# Reading an antibody interface on cytidine deaminase

The surface this antibody Fv covers on a gammaproteobacterial cytidine deaminase consists of the N-terminal helix and the strands and loops beside it.

Target sequence: MTVEEQQLIDAAKNVRHNAHAPYSGYTVGAALIDHTGTLHTGCNVENAAFPEGTCAEANAIGSMVAAGGKRIVAIAAVGGTDDIEACTPCGGCRQSILEFADDDTRIILIGEGNQIDSYSIDELLPAAFRLK

Starting design: VH: QVQLVQSGAEVKKPGSSVKVSCKASGWTSNQLSMHWVRQAPGQGLEWMGIINFVTNKAYYNQRFKGRVTITADESTSTAYMELSSLRSEDTAVYYCARTNLLRSGLAYWGQGTLVTVSS VL: DIVMTQTPLSLSVTPGQPASISCRSSQSLRYTKRNSLLHWYLQKPGQSPQLLIYKGKKRASGVPDRFSGSGSGTDFTLKISRVEAEDVGVYYCMQTTDSTETFGQGTKLEIK

Modelled complex:
Amino acid sequence: MTVEEQQLIDAAKNVRHNAHAPYSGYTVGAALIDHTGTLHTGCNVENAAFPEGTCAEANAIGSMVAAGGKRIVAIAAVGGTDDIEACTPCGGCRQSILEFADDDTRIILIGEGNQIDSYSIDELLPAAFRLK
Amino acid sequence: QVQLVQSGAEVKKPGSSVKVSCKASGWTSNQLSMHWVRQAPGQGLEWMGIINFVTNKAYYNQRFKGRVTITADESTSTAYMELSSLRSEDTAVYYCARTNLLRSGLAYWGQGTLVTVSS
Amino acid sequence: DIVMTQTPLSLSVTPGQPASISCRSSQSLRYTKRNSLLHWYLQKPGQSPQLLIYKGKKRASGVPDRFSGSGSGTDFTLKISRVEAEDVGVYYCMQTTDSTETFGQGTKLEIK
């Protein structure tokens, strides 16, 4: 785990504090670096009509696209209730990341025991496939 | 035109502190971090640490044993490195540096700031 | 900390001839199957360092194709196919695989 990856995780932790999650209490922050080296962040926004909620990763990607970014170099996501918990992007968020990813794109997550893990897009595809 | 512009040279006495600034300009967008690297006269490059512009949290090379403090002001795109309890062996050129893309090396370097520690 | 060892420490080359600089790390720098987090810099006299090669083998923007990087794991080489006068300076390798980043001790290249 590189110190730059730790920096990106820390940015995701920071933006997580701004999440709007009154219904579940589960807050997620995301931070990404695009193909120009620009940082974008996002957090989840829940809605009383649950299907209208938006995830942190999608909101960060929305900021990227609005600013003209076209490819994700790296994206970190951090989630939990009171404490940070091991989590992976849901199927919809994996699809959103895939749209802007290439072979070198890294997805940086916190796993069991608060270990920071780095994945390629291909590594996440096998995990999603097993959920069928 | 992107650039990193550092504060000017300084002459310091042993036991004092120095604070070097590094202003990033020409980037149109938010950047994650800034590195600091020093080079004593006639010597190699030594990595000192990195600052997160979003969180203002730093990571340090342990060789400096808590003598270095690195901070950032995101609103001015400026990073600072402060080195305390200066010794003659701290005489060096201090550089700020930044990656272009994550994990792709330090593509941008400041002009360097000479800090001379003498009695 | 990961120790980076460069050889040779000094190199004197006739213009137009090739040059080769070795960098070895105390631990693997492999990040992915295709990439090692090993970078090369040139510091010309009186100047700040400039990035030449990143991720072991990729040339930075504006770097001539006479510069190439190779190797993986713990053993890396920077090659200059035909040395020119502007190539004079000190070459450094750097690893970025852990929480403390480290440089090699440098290789001074001079023209005969």

All structures and binding effects here are predicted by computation; none is measured in a laboratory. Antibody residues carry H: (heavy) or L: (light) and are numbered sequentially along each chain, while target residues have no prefix. Each round mutates the template, meaning the best design so far, and is compared with it.

## The start of the helix

Round 1 changes L:glutamate 101 to tryptophan in CDR-L3. The glutamate rests against Val3, close to the like charge of Glu4. The variant scores above the template and replaces it. Tryptophan packs against both residues, so the gain probably comes from trading repulsion for a broad, uncharged surface.

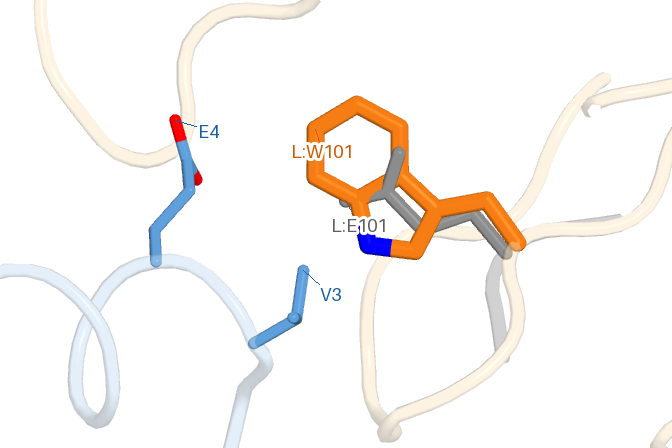
L:glutamate 101 (gray) to tryptophan (orange), with target Val3 and Glu4 in blue. These views use one predicted model apiece and draw its polar contacts as dashes; the text goes by what most predictions agree on, which may be fewer bonds.

Round 2 changes H:arginine 103 to asparagine in CDR-H3. The arginine lies against Arg106 and hydrogen-bonds to Glu4 through its backbone. The result is a large predicted gain, and the mutation is kept. Asparagine preserves that bond and adds one to Thr2, while H:His35 and H:Thr99 gain contacts with Glu4. Removing a long, positive side chain from beside another arginine may be the main benefit.

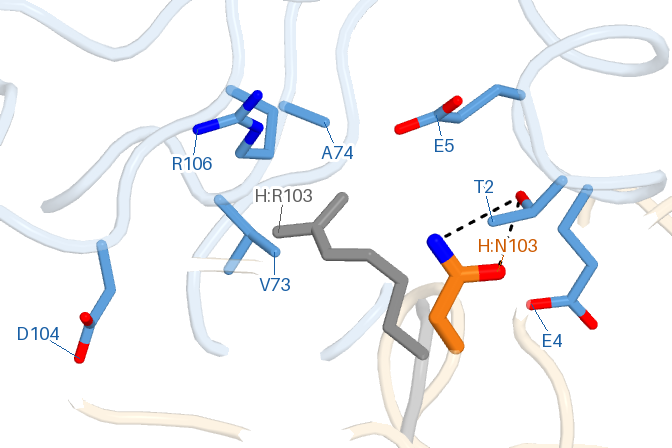
H:arginine 103 to asparagine, with Thr2, Glu4 and Arg106 among the surrounding residues.

## The strands and the flank of the helix

Round 3 combines H:asparagine 30 to proline with L:threonine 32 to serine. The asparagine shares a backbone hydrogen bond with Leu39, and the threonine touches Arg106. The pair scores far below the template. Proline only grazes Leu39, and serine has no lasting contact. Proline lacks an amide hydrogen and restricts the backbone, which could spoil the pairing with the strand, but neither mutation is tested alone.

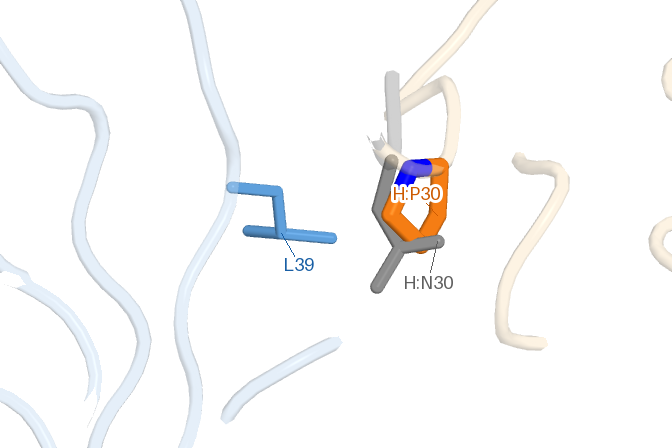
H:asparagine 30 to proline, beside Leu39.

Round 4 takes H:leucine 32 to tyrosine in CDR-H1. The leucine nestles between Gln7 and Leu8 of the helix and Ile33 and Leu39 of the strands. This mutation is predicted to weaken binding. Tyrosine keeps only the strand contacts, and H:His35 loses Glu4. A larger ring with a polar tip seems to fit this mostly hydrophobic groove poorly.

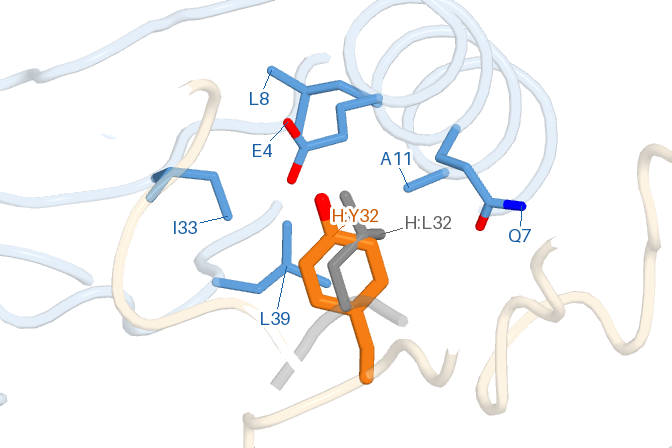
H:leucine 32 to tyrosine, among Gln7, Leu8, Ile33 and Leu39.

Round 5 pairs H:threonine 55 to arginine with H:leucine 102 to histidine. The threonine touches Asp10 and Asn14, and the leucine touches Glu4. The variant comes out far behind in the prediction. Its placement on the target is too uncertain for contacts to be read, and neither mutation can be singled out.

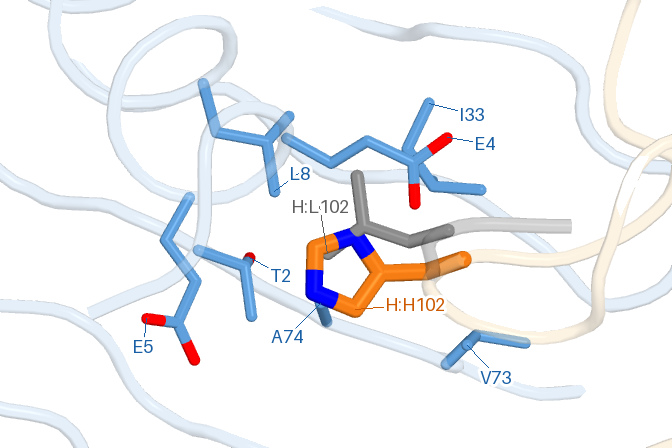
H:leucine 102 to histidine, shown with Glu4, Leu8, Ile33 and Ala74.

## The charged patch facing CDR-L1

Round 6 changes L:threonine 32 to lysine, replacing a side chain that leans on Arg106. The mutation is expected to hurt. Lysine forms a salt bridge with Asp117 and bonds to the Ser118 backbone, but brings positive charge close to Arg106, and some heavy-chain packing on the helix disappears. Those costs apparently outweigh the new bonds.

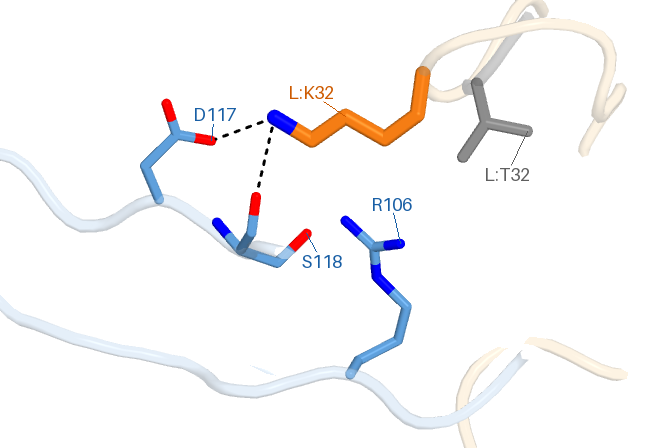
L:threonine 32 to lysine near Arg106, Asp117 and Ser118, with the old binder overlaid on the new pose.

Round 7 takes L:arginine 34 to glycine. The arginine forms salt bridges with Asp103 and Asp104 in a target loop. A predicted loss follows. Glycine makes no stable contact, suggesting that the charge pairing is useful, although added loop flexibility could also matter.

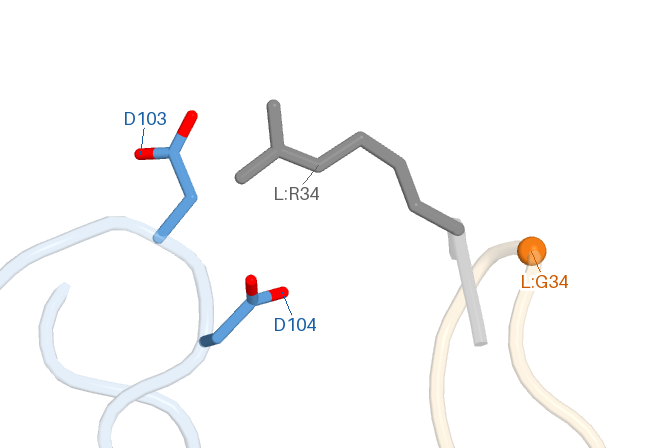
L:arginine 34 to glycine, opposite Asp103 and Asp104.

## Around Val3, Glu4 and Gln7

Round 8 changes H:isoleucine 50 to histidine in CDR-H2, where isoleucine sits against Val3 and Gln7. The predicted loss is large. Histidine touches both and even bonds to Gln7, yet H:Asn52 loses a bond to Gln7 and H:His35 loses Glu4. The ring probably unsettles its neighbours.

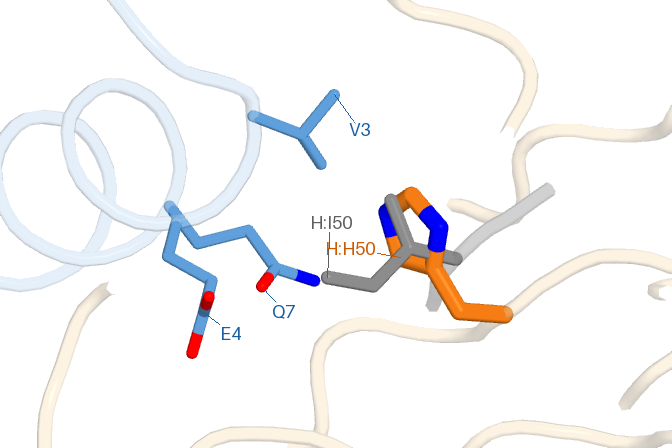
H:isoleucine 50 to histidine, with Val3, Glu4 and Gln7.

Round 9 takes H:asparagine 103 to threonine. The asparagine bonds to Thr2 and, through its backbone, to Glu4. The variant scores about level with the template, which stays. Threonine keeps only the backbone bond, supporting the idea that round 2 owes more to removing arginine than to reaching Thr2.

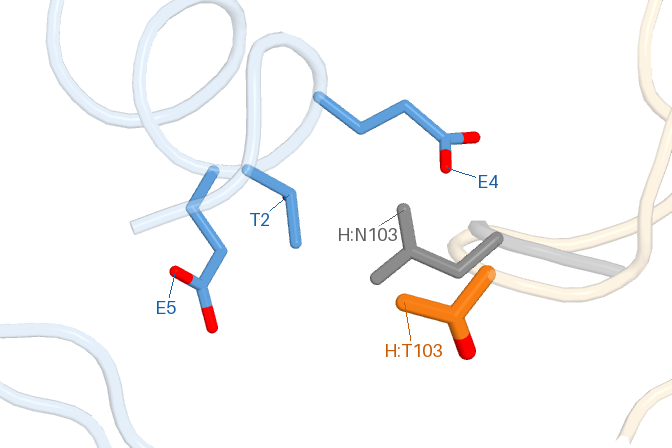
H:asparagine 103 to threonine, near Thr2, Glu4 and Glu5.

Round 10 joins H:leucine 32 to phenylalanine with L:arginine 34 to glycine. The leucine fills the groove between helix and strands, and the arginine pairs with Asp103 and Asp104. Together they score below the template. Phenylalanine retains the groove contacts, but the salt bridges vanish. Glycine alone gives a similar loss, so phenylalanine is not clearly harmful.

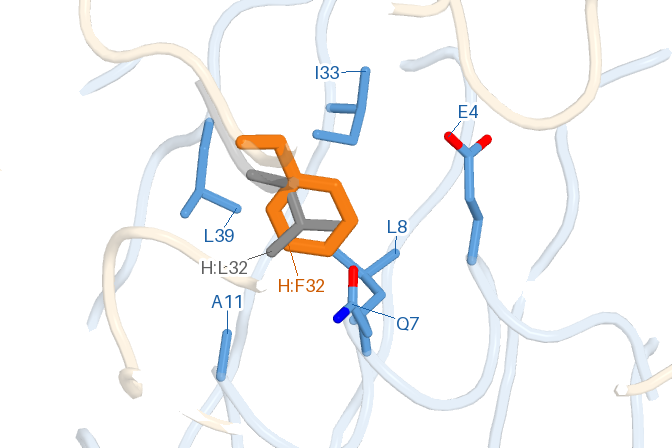
H:leucine 32 to phenylalanine, among Gln7, Leu8, Ile33 and Leu39.

Round 11 changes H:threonine 99 to serine. The threonine both touches and hydrogen-bonds to Glu4. The prediction hardly moves, and the template is retained. Serine keeps the bond without the packing, so the methyl group appears dispensable.

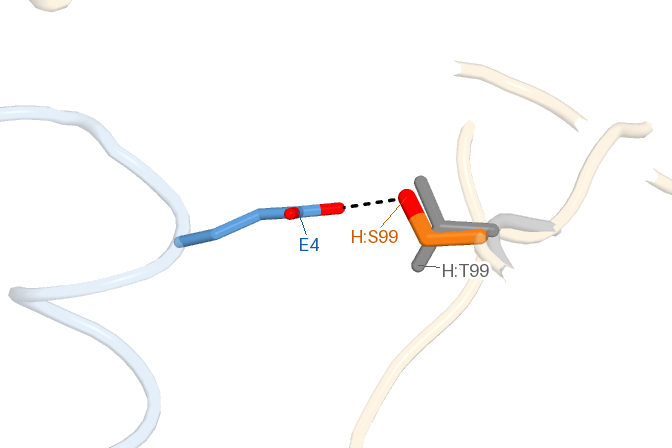
H:threonine 99 to serine, beside Glu4.

Round 12 takes H:isoleucine 50 to tyrosine, again at the contact with Val3 and Gln7. This is predicted to weaken binding greatly. Tyrosine still touches both, but the bonds from H:Asn30 to Leu39 and H:His35 to Glu4 are lost. As with histidine, a ring here seems to disturb the wider fit.

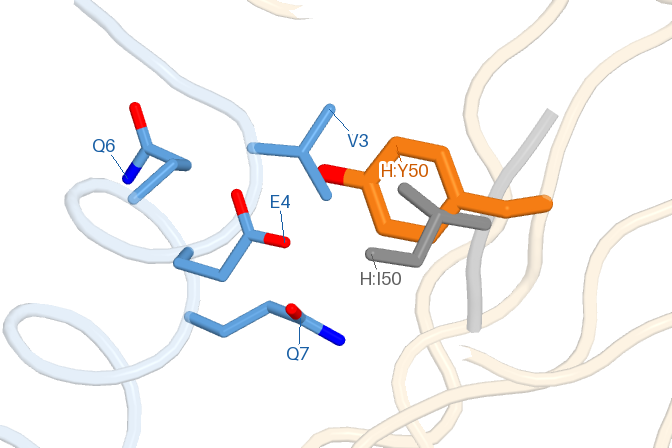
H:isoleucine 50 to tyrosine, with Val3, Glu4, Gln6 and Gln7.

## The His35 loop and the polar side of the helix

Round 13 combines H:asparagine 100 to arginine with H:leucine 106 to phenylalanine. The asparagine brushes Thr36 and Gly37, while the leucine has no consistent target contact. The pair comes out ahead in the prediction and becomes the template. Arginine bonds to the backbone of target His35; elsewhere, H:Trp47 meets Val3 and H:Tyr59 bonds to Gln6. Phenylalanine also lacks a stable contact but might shape CDR-H3 from within, so the credit cannot be divided.

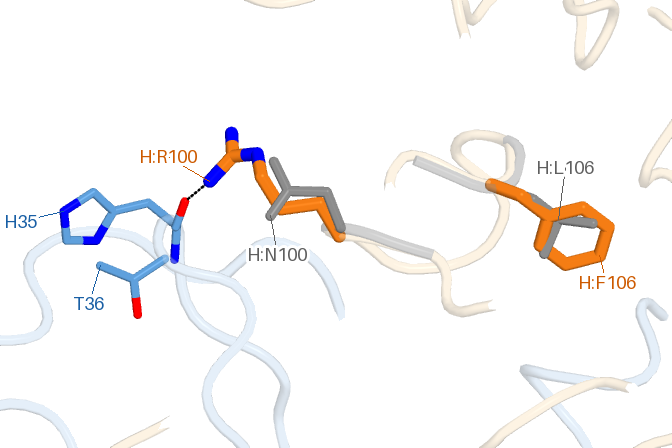
H:asparagine 100 to arginine and H:leucine 106 to phenylalanine, with target His35 and Thr36.

Round 14 changes H:lysine 57 to serine. The lysine only skims Gln7 and Asp10. Predicted binding is essentially unchanged, and lysine stays. Serine just grazes Gln7, as suits an apparently peripheral position, and H:Tyr59 loses Gln6 at no evident cost.

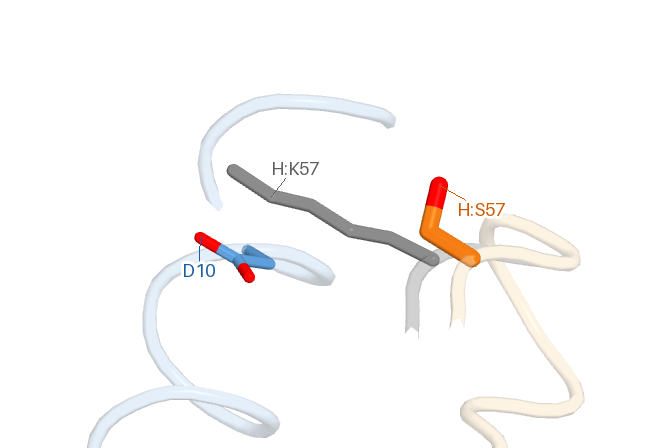
H:lysine 57 to serine, near Asp10.

Round 15 repeats H:threonine 99 to serine on the newer template, where threonine still touches and bonds to Glu4. The two score about the same, and threonine remains. The bond survives again, suggesting that either small hydroxyl side chain serves.

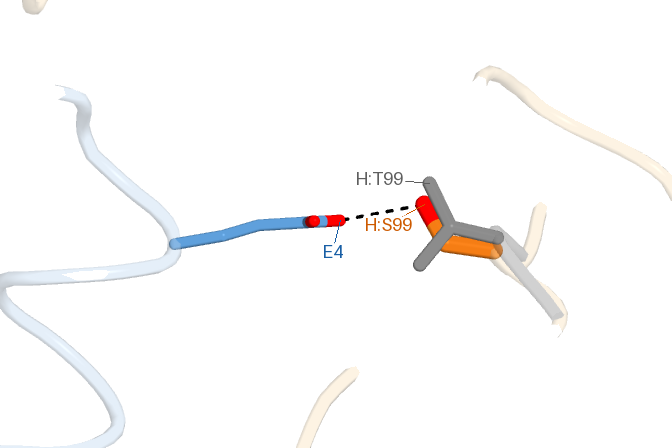
H:threonine 99 to serine, shown against Glu4.

## The interface as a whole

The best design is the template from round 13, which scores far above the start. It carries L:Trp101, H:Asn103, H:Arg100 and H:Phe106.

Final design: VH: QVQLVQSGAEVKKPGSSVKVSCKASGWTSNQLSMHWVRQAPGQGLEWMGIINFVTNKAYYNQRFKGRVTITADESTSTAYMELSSLRSEDTAVYYCARTRLLNSGFAYWGQGTLVTVSS VL: DIVMTQTPLSLSVTPGQPASISCRSSQSLRYTKRNSLLHWYLQKPGQSPQLLIYKGKKRASGVPDRFSGSGSGTDFTLKISRVEAEDVGVYYCMQTTDSTWTFGQGTKLEIK

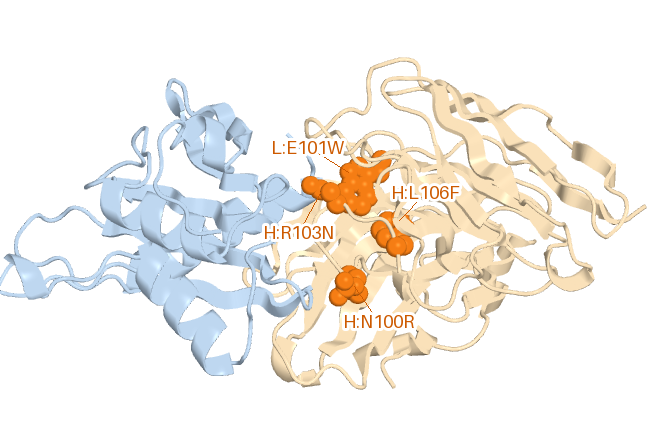
The final complex, with the target pale blue, the binder pale orange and side chains that differ from the start as orange spheres.

At the start of the helix, the predictions favor uncharged partners: tryptophan at L:101 over Val3 and Glu4, a compact polar residue at H:103, and hydrogen bonds to Glu4 from H:His35 and threonine or serine at H:99. Further along, they favor isoleucine at H:50, with H:Asn52 bonding to Gln7, and a nonpolar side chain such as leucine at H:32. They also favor arginine at L:34, probably for the acidic loop, although its salt bridges are not evident in the final model. H:Arg100 and H:Phe106 are supported only as a pair.

The predictions disfavor like charges beside Glu4 or Arg106, rings at H:50, tyrosine at H:32 and, less certainly, proline where H:30 pairs with Leu39. A new contact is unlikely to help if it costs the established ones along the helix.